The target is a MarR family winged helix-turn-helix transcriptional regulator from Rhodococcus: MQLLDIHHRLGLEHRTLTRTIDSALRRHGLTHAKFEILDALVSATTAMAIVPLATKLQRHWTTTSSTVERLEAQGLVTRNKNPDNRRQSLVETTARGRAVYSAAQQSLLTLIESP

The starting binder is a nanobody (VHH) of 118 residues: QVQLVQSGGGLVQAGGSLRLSCAASVRLSSILLMGWYRQAPGKQRELVADILNNGNTTYADSGKGRFTISRDNAKNTVYLQMNRLKPEDTAVYYCHAVYNRGGIDEAWGQGTQVTVSS

Predicted starting complex, target first:
């Protein structure tokens, strides 16, 4: 009884938080998936290939690849061949991608500060 | 419009150090990112380093380990510390900022020459 009740409450809180985050990100042309990729790339010290990026985010590589394509179309990331492994493409943020990420992160922080 | 005023630069021997400064006309907290680009004769302008509002930094491979970007919010200024300079670092260095003022916009500094003699 108590455990099922806790599980239900966590589900409602999670859905409410997700909706709020998605609303804030939409103002910057981002989805939650796009923001997660930008966050991982900004936090990384080097460019990342698709499979390591997908693994870090606990998502399937095809989903990650599709999201990276959309980010690239927005001019927020680039993909280039790894000079040390030509079978592999490396993903990096652009200056615009880092700026959009910074704006989105500020919006999310404002939500935390204004309960 | 955001104005960026650069200082620093000049002639230095290989192995030497320089610090570039870029002062913004607005508070740094209102700027999404600031950074440095450089352009050598006959080459395209390339990123050197940038720093986000949250403090996260990005460095191009060419200066990684030798260059450090930092900021001083009290002075509205971003710095590029360049150590162990090489002749290949010779270029015009441009300060860059991206900010939101009714949409995403950008500003550039006037440029400063850095010349590294062998």
């Amino acid at each position: 009884m108590q455990l099922l009740d806790i599980h239900h409450r966590l589900g409602l809180e999670h859905r409410t938080l997700t909706r709020t985050i998605d609303s804030a990100l939409r103002r910057h042309g981002l989805t939650h998936a796009k923001f997660e990729i930008l966050d991982a790339l900004v936090s990384a010290t080097t460019a990342m290939a698709i499979v390591p990026l997908a693994t870090k985010l606990q998502r399937h590589w095809t989903t990650t690849s599709s999201t990276v394509e959309r980010l690239e179309a927005q001019g927020l990331v680039t993909r280039n061949k790894n000079p040390d492994n030509r079978r592999q493409s490396l993903v990096e943020t652009t200056a615009r991608g880092r700026a959009v990420y910074s704006a989105a992160q500020q919006s999310l922080l404002t939500l935390i500060e204004s309960p | 419009q955001v104005q960026l005023v650069q200082s620093g630069g000049g002639l230095v021997q290989a192995g030497g150090s320089l610090r570039l400064s870029c002062a913004a006309s607005v508070r740094l907290s209102s700027i999404l990112l600031m950074g440095w680009y450089r352009q050598a004769p006959g080459k395209q302008r390339e990123l050197v380093a940038d720093i986000l509002n949250n403090g996260n930094t990005t460095y191009a491979d060419s200066g990684k380990g030798r260059f450090t970007i930092s900021r001083d919010n009290a002075k509205n200024t971003v710095y590029l510390q360049m150590n162990r300079l090489k002749p290949e670092d010779t270029a015009v260095y441009y300060c860059h900022a991206v900010y939101n003022r009714g949409g995403i916009d950008e500003a550039w500094g006037q440029g400063t020459q850095v010349t590294v003699s062998s």

Residues are numbered sequentially along each chain, not by an antibody scheme. Every structure and binding effect here is computed, and none is measured.

The nanobody sits against a helical patch of the target. In CDR1, L32 rests on target S102 and A103 and hydrogen-bonds to S102 through its backbone, while L33 touches target A99. In CDR2, D50 forms a salt bridge with target R98, and T58 lies against the same arginine. Binder L52 meets target V42, R98 and Y101, binder N54 hydrogen-bonds to target Q105, and binder N56 touches target V42. From CDR3, V98 reaches target A99. Each candidate carries edits to the binder and is compared with the parent, the best design so far.

Of the two, the parent and the L32K+D50K candidate, the predicted better binder is the parent, by far. The candidate has no reliable pose, so any explanation is an inference. One lysine replaces the aspartate paired with target R98, likely turning attraction into repulsion, and the other puts a charge where leucine covered target S102 and A103.

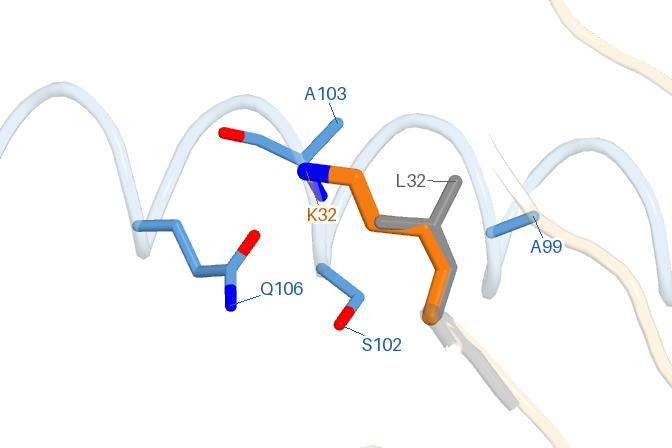
L32K laid onto the parent's pose near target A99, S102, A103 and Q106, with the old side chain gray, the new one orange and target residues blue. The close-ups each come from a single predicted structure, whose polar contacts are dashed; a bond that most other predictions lack is treated as absent in the text.

Computationally, the binder carrying D50F+L52W binds very unfavorably compared with the parent, and it finds no dependable position on the target. Phenylalanine cannot keep the salt bridge to target R98, and two large rings may crowd the space beside target V42 and Y101.

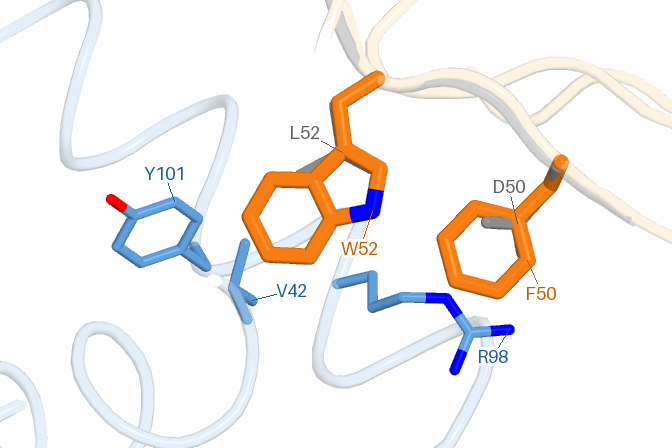
D50F and L52W laid onto the parent's pose beside target V42, R98 and Y101.

Introduce D50E+V98M and what you get is a large improvement in predicted binding. Binder E50 keeps the salt bridge to target R98 with a slightly longer side chain. In CDR3, where valine reached only target A99, the long, flexible methionine also covers A95 and R96. Binder I104 gains contact with target A99, while binder T58 leaves target R98. The wider nonpolar contact is a plausible cause, though the edits are not tested apart. This candidate becomes the parent.

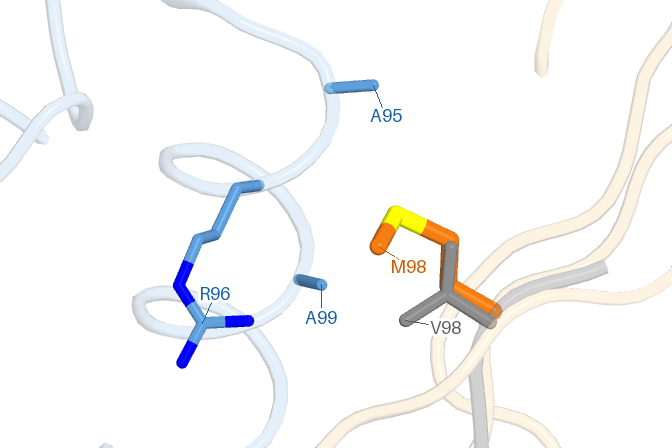
V98M with target A95, R96 and A99.

Between the new parent and L32V+M98Q, the prediction strongly favors the parent. No convincing complex emerges. Valine shortens a leucine that now spans target A99, S102 and A103, and glutamine, though similar in length to methionine, offers a polar amide to target A95 and A99. Both edits probably weaken nonpolar packing.

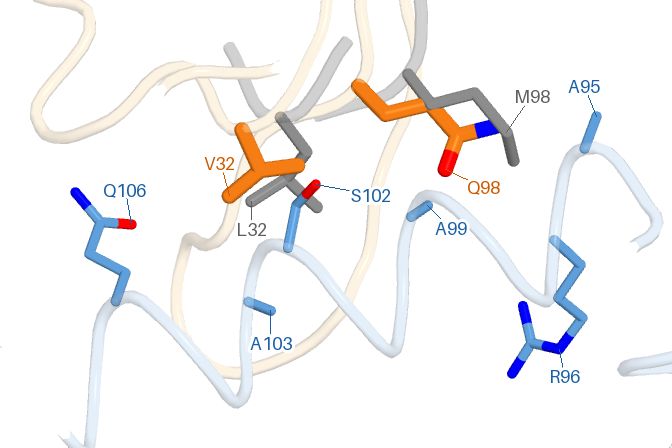
L32V and M98Q with target A95, R96, A99, S102 and A103.

The binder carrying L33E+E50D is computed to bind far less well than the parent, and its placement is uncertain. Aspartate at position 50 already formed the salt bridge in the starting design, so suspicion falls on L33E. The leucine lies against target R98 and A99, and a carboxylate there may be costly to bury, even near an arginine.

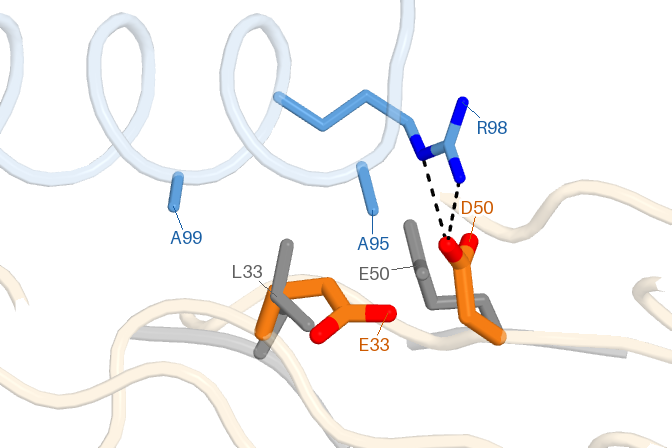
L33E and E50D with target A95, R98 and A99.

Make S29D+N53Y and you get no real shift in predicted binding. Binder S29 in CDR1 only grazes target Q106, and binder N53 in CDR2 only grazes S102 and Q106. After editing, D29 makes a backbone hydrogen bond to Q106 and Y53 leans on it. New contacts at the rim may merely replace interactions with water. The parent stays.

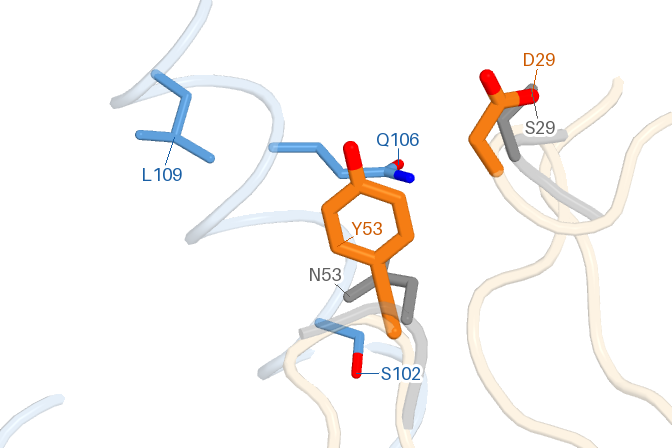
S29D and N53Y near target S102, Q106 and L109.

Of the parent and E50V+N54Q, the parent is expected to be much the better binder. The candidate cannot be placed with confidence. Valine gives up the charge that pairs with target R98, and glutamine extends the amide that hydrogen-bonded to target Q105, perhaps spoiling its geometry.

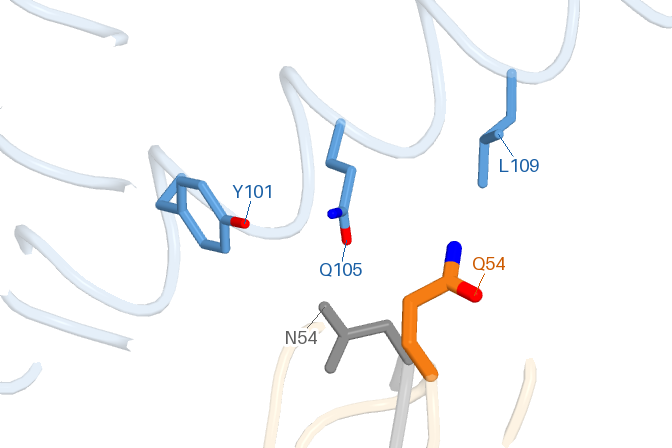
N54Q laid onto the parent's pose near target Y101, Q105 and L109.

In the model, L52S+N53D compares very unfavorably with the parent and yields no trustworthy pose. Serine is probably too small and polar to replace the leucine against the ring of target Y101. The effect of the added charge at binder position 53 cannot be separated from that loss.

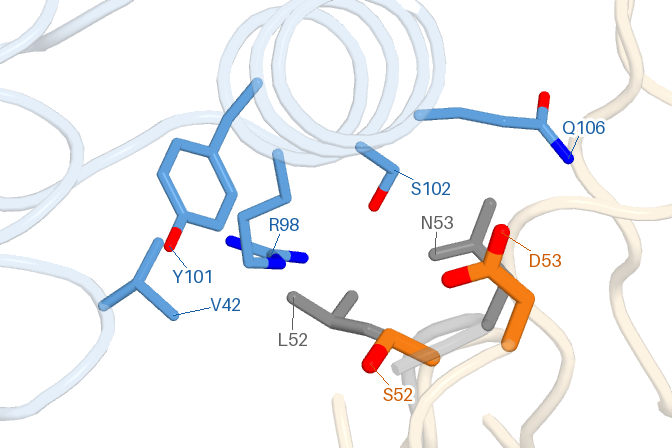
L52S and N53D laid onto the parent's pose near target R98, Y101, S102 and Q106.

Introduce L32N+L52P and predicted binding declines steeply, leaving no settled pose. Two interface leucines go at once. Asparagine brings a polar group to target A99 and A103, while proline offers less reach toward target Y101 and may distort the CDR2 backbone.

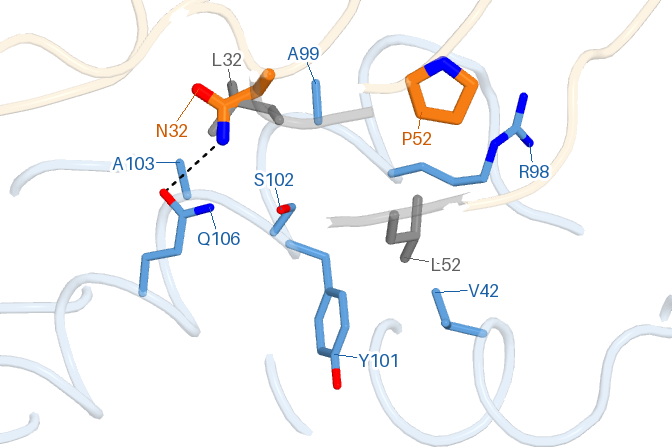
L32N and L52P with target A99, Y101, S102 and A103.

Of the parent and E50Y+N53D, neither is predicted to be the better binder. The candidate, however, sits in a different pose. Binder Y50 trades the salt bridge with target R98 for a hydrogen bond to target H28 and packing on H28 and A103. Binder D53, formerly a marginal asparagine, pairs with target R96. The tie therefore reflects another arrangement and does not show that tyrosine can replace the acid in the original one. The parent is kept.

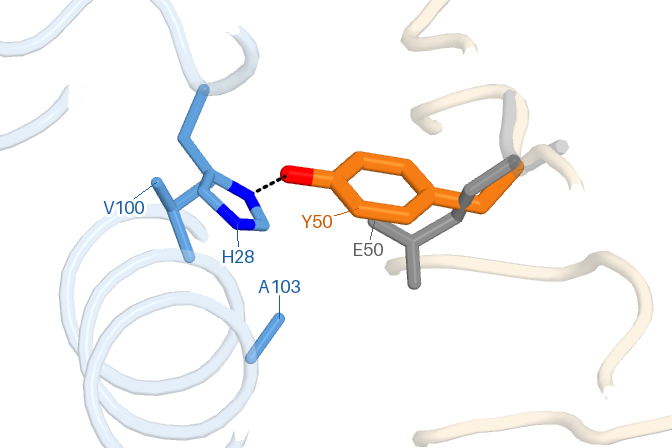
E50Y near target H28, V100 and A103, with the old binder laid onto the new pose.

Computationally, E50K+M98F binds far worse than the parent, and no clear binding mode is found. Lysine again sets a positive charge against target R98. Phenylalanine is nonpolar like methionine, but its rigid ring may fit less readily along target A95, R96 and A99. The charge reversal alone might account for the result.

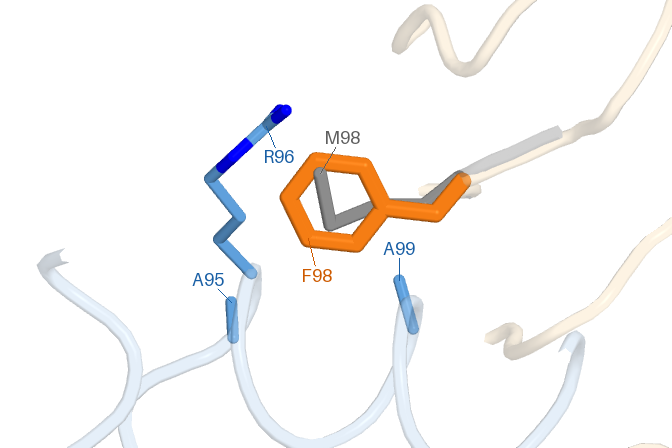
M98F laid onto the parent's pose beside target A95, R96 and A99.

With E50W+N54L comes a large drop in predicted binding. The pose is unresolved. Tryptophan replaces the acid facing target R98 with a bulky neutral ring, and leucine removes the hydrogen bond to target Q105. This candidate alone cannot say which matters more.

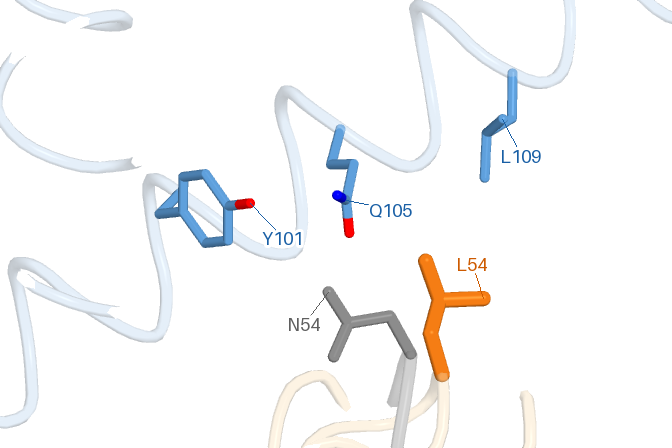
N54L laid onto the parent's pose near target Y101, Q105 and L109.

Set the parent beside L32P+M98V and the parent is the better predicted binder by a wide margin. The candidate lacks a credible pose. Valine presumably gives back methionine's reach to target A95 and R96. Proline removes the leucine and constrains the backbone just where it hydrogen-bonds to target S102.

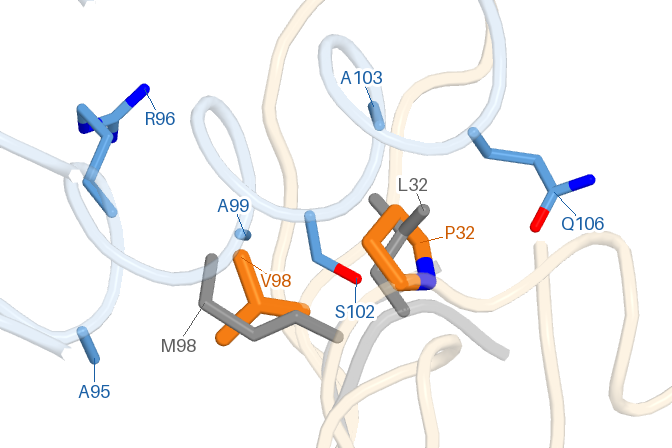
L32P and M98V with target A95, R96, A99, S102 and A103.

Computationally, the binder carrying E50D+N54L binds favorably compared with the parent. Binder D50 keeps the salt bridge to target R98. Binder L54 gives up asparagine's hydrogen bond but still lies against target Q105 and now reaches L109, a suitably nonpolar partner. Binder L33 shifts from target A99 to A95, L52 gains target S102, and T58 returns to target R98.

This candidate differs from E50W+N54L only at position 50, so tryptophan in place of the acid accounts for the gap between them. The present gain cannot be assigned to either edit alone. Both are carried into the new parent.

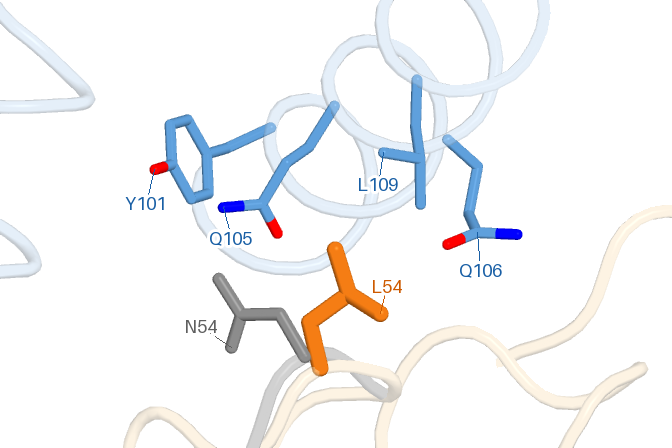
N54L with target Y101, Q105, Q106 and L109.

Introduce L33S+T58S and what you get is a decline in predicted binding. Binder L33 lay against target A95 and R98, and binder T58 against R98, but neither serine holds a lasting contact. Binder L52 also loses target S102, and binder M98 loses target A95. Trimming the side chains around the arginine appears to loosen their neighbors too.

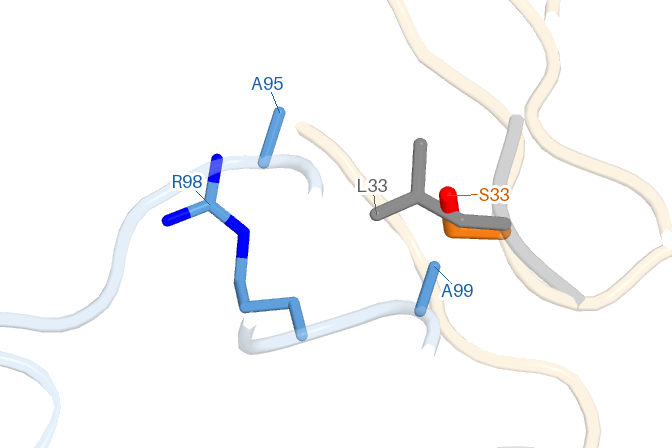
L33S near target A95, R98 and A99.

Between the parent and L52Q+T58Y, the prediction favors neither. Binder Q52 keeps target R98 but loses leucine's contacts with Y101 and S102. Binder Y58 stays on R98 and extends to target E92, packing against it and forming a hydrogen bond. Binder L33 regains target A99, while framework K64 loses a hydrogen bond that the parent makes to the backbone of target T45. Gains and losses may cancel, and the parent stays.

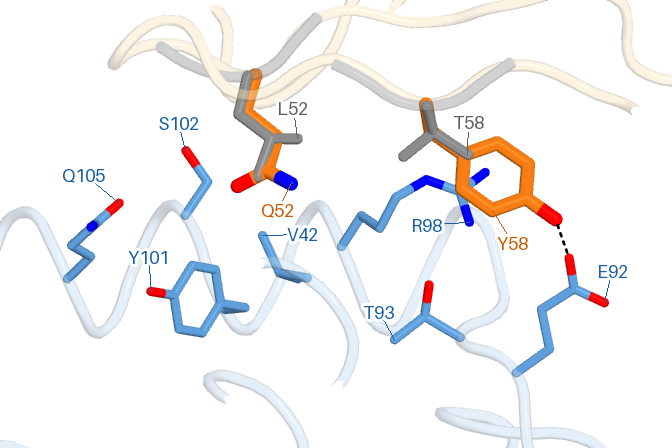
L52Q and T58Y with target E92, R98, Y101 and S102.

The binder carrying L54E+M98V is modelled as far weaker than the parent and has no reliable placement. It puts a charge beside target L109 and shortens the CDR3 side chain that covered target A95 and R96. It also differs from the starting design, which has a defined pose, only by glutamate at position 54. That suggests the acid is itself poorly suited there.

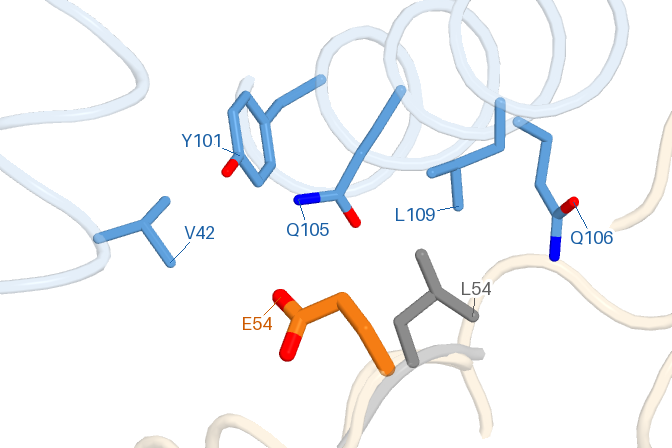
L54E near target Y101, Q105 and L109.

Make L52F+N56S and predicted binding falls sharply. Binder F52 keeps leucine's contacts with target R98, Y101 and S102 and adds V42, which binder S56 no longer holds as asparagine did. Binder N53 and T58 gain hydrogen bonds to target Q106 and R98, respectively, but L33 loses target A95 and K64 loses its bond to target T45. These mixed changes do not explain so large a fall.

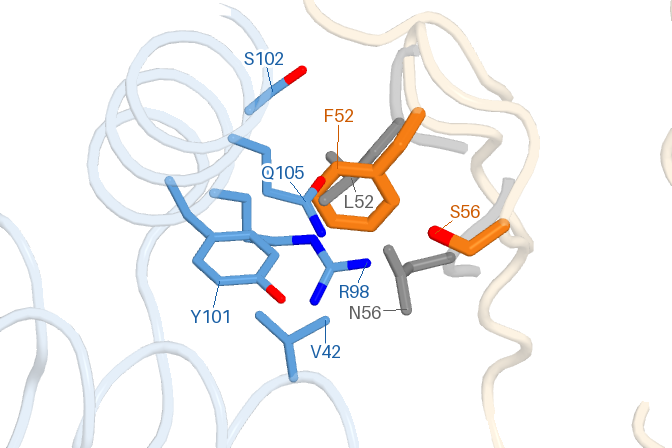
L52F and N56S with target V42, R98, Y101 and S102.

Of the two, the parent and L33I+I104W, the parent is predicted to bind far better. Binder I33 touches only target A99, where leucine held A95 and R98. In CDR3, W104 keeps isoleucine's contacts with target A99 and V100 and adds R96. Binder N53 gains a backbone hydrogen bond to target S102, and binder N56 a hydrogen bond to target Q105. The branched isoleucine or the bulky tryptophan may strain the fit, but the contacts leave the cause unclear.

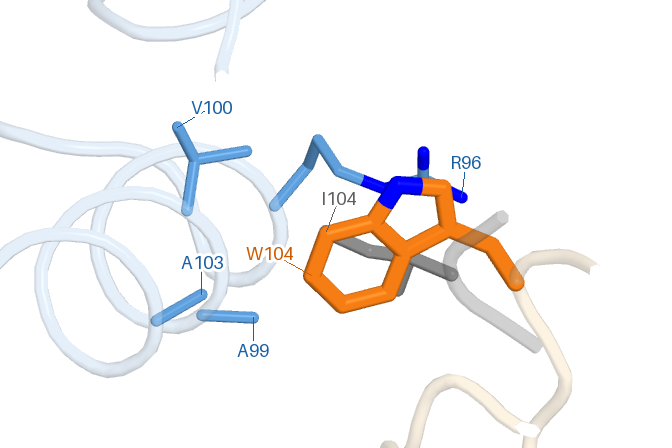
I104W with target R96, A99, V100 and A103.

The best design is the parent produced by E50D+N54L. Position 50 has returned to aspartate, so it differs from the start only by N54L+V98M. It has a confidently modelled interface and is predicted to bind far better than the starting nanobody.

Its sequence is: QVQLVQSGGGLVQAGGSLRLSCAASVRLSSILLMGWYRQAPGKQRELVADILNLGNTTYADSGKGRFTISRDNAKNTVYLQMNRLKPEDTAVYYCHAMYNRGGIDEAWGQGTQVTVSS

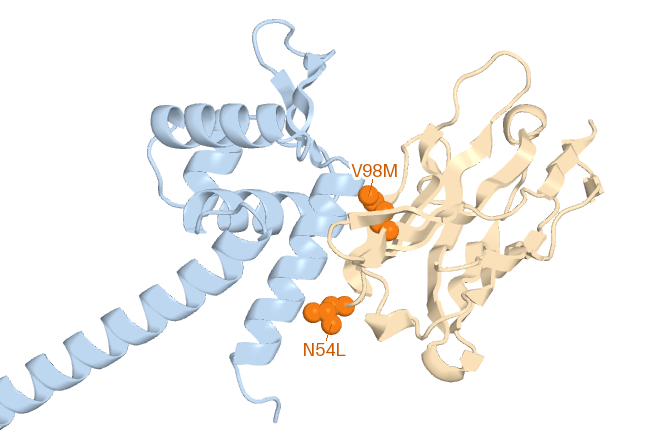
The whole final complex, with the target pale blue, the binder pale orange and the side chains that differ from the start as orange spheres.

Against this target, the predictions favor one salt bridge surrounded by flexible, mostly nonpolar side chains. Binder position 50 suits an acid, aspartate or glutamate, facing target R98. Every other residue tried there comes with an unreliable pose or, for tyrosine, a different one. Along the helix, the favored design has methionine at binder position 98 over target A95, R96 and A99, and leucine at 54 over target Q105 and L109. Binder L32 covers target A99, S102 and A103, L33 covers A95 and R98, and L52 covers R98, Y101 and S102. Binder N56, T58, K64 and I104 complete the interface.

The predictions leave room for change at binder positions 29 and 53, and for glutamine at 52 together with tyrosine at 58, though without gain. They disfavor lysine facing target R98, charges at binder positions 32, 33 and 54, and proline or smaller residues in place of the interface leucines. Larger rings at 52, 98 or 104 also appear only in candidates with poorer predicted binding, even when they add contacts. Because every candidate carries paired edits, most of these single-position preferences remain inferences.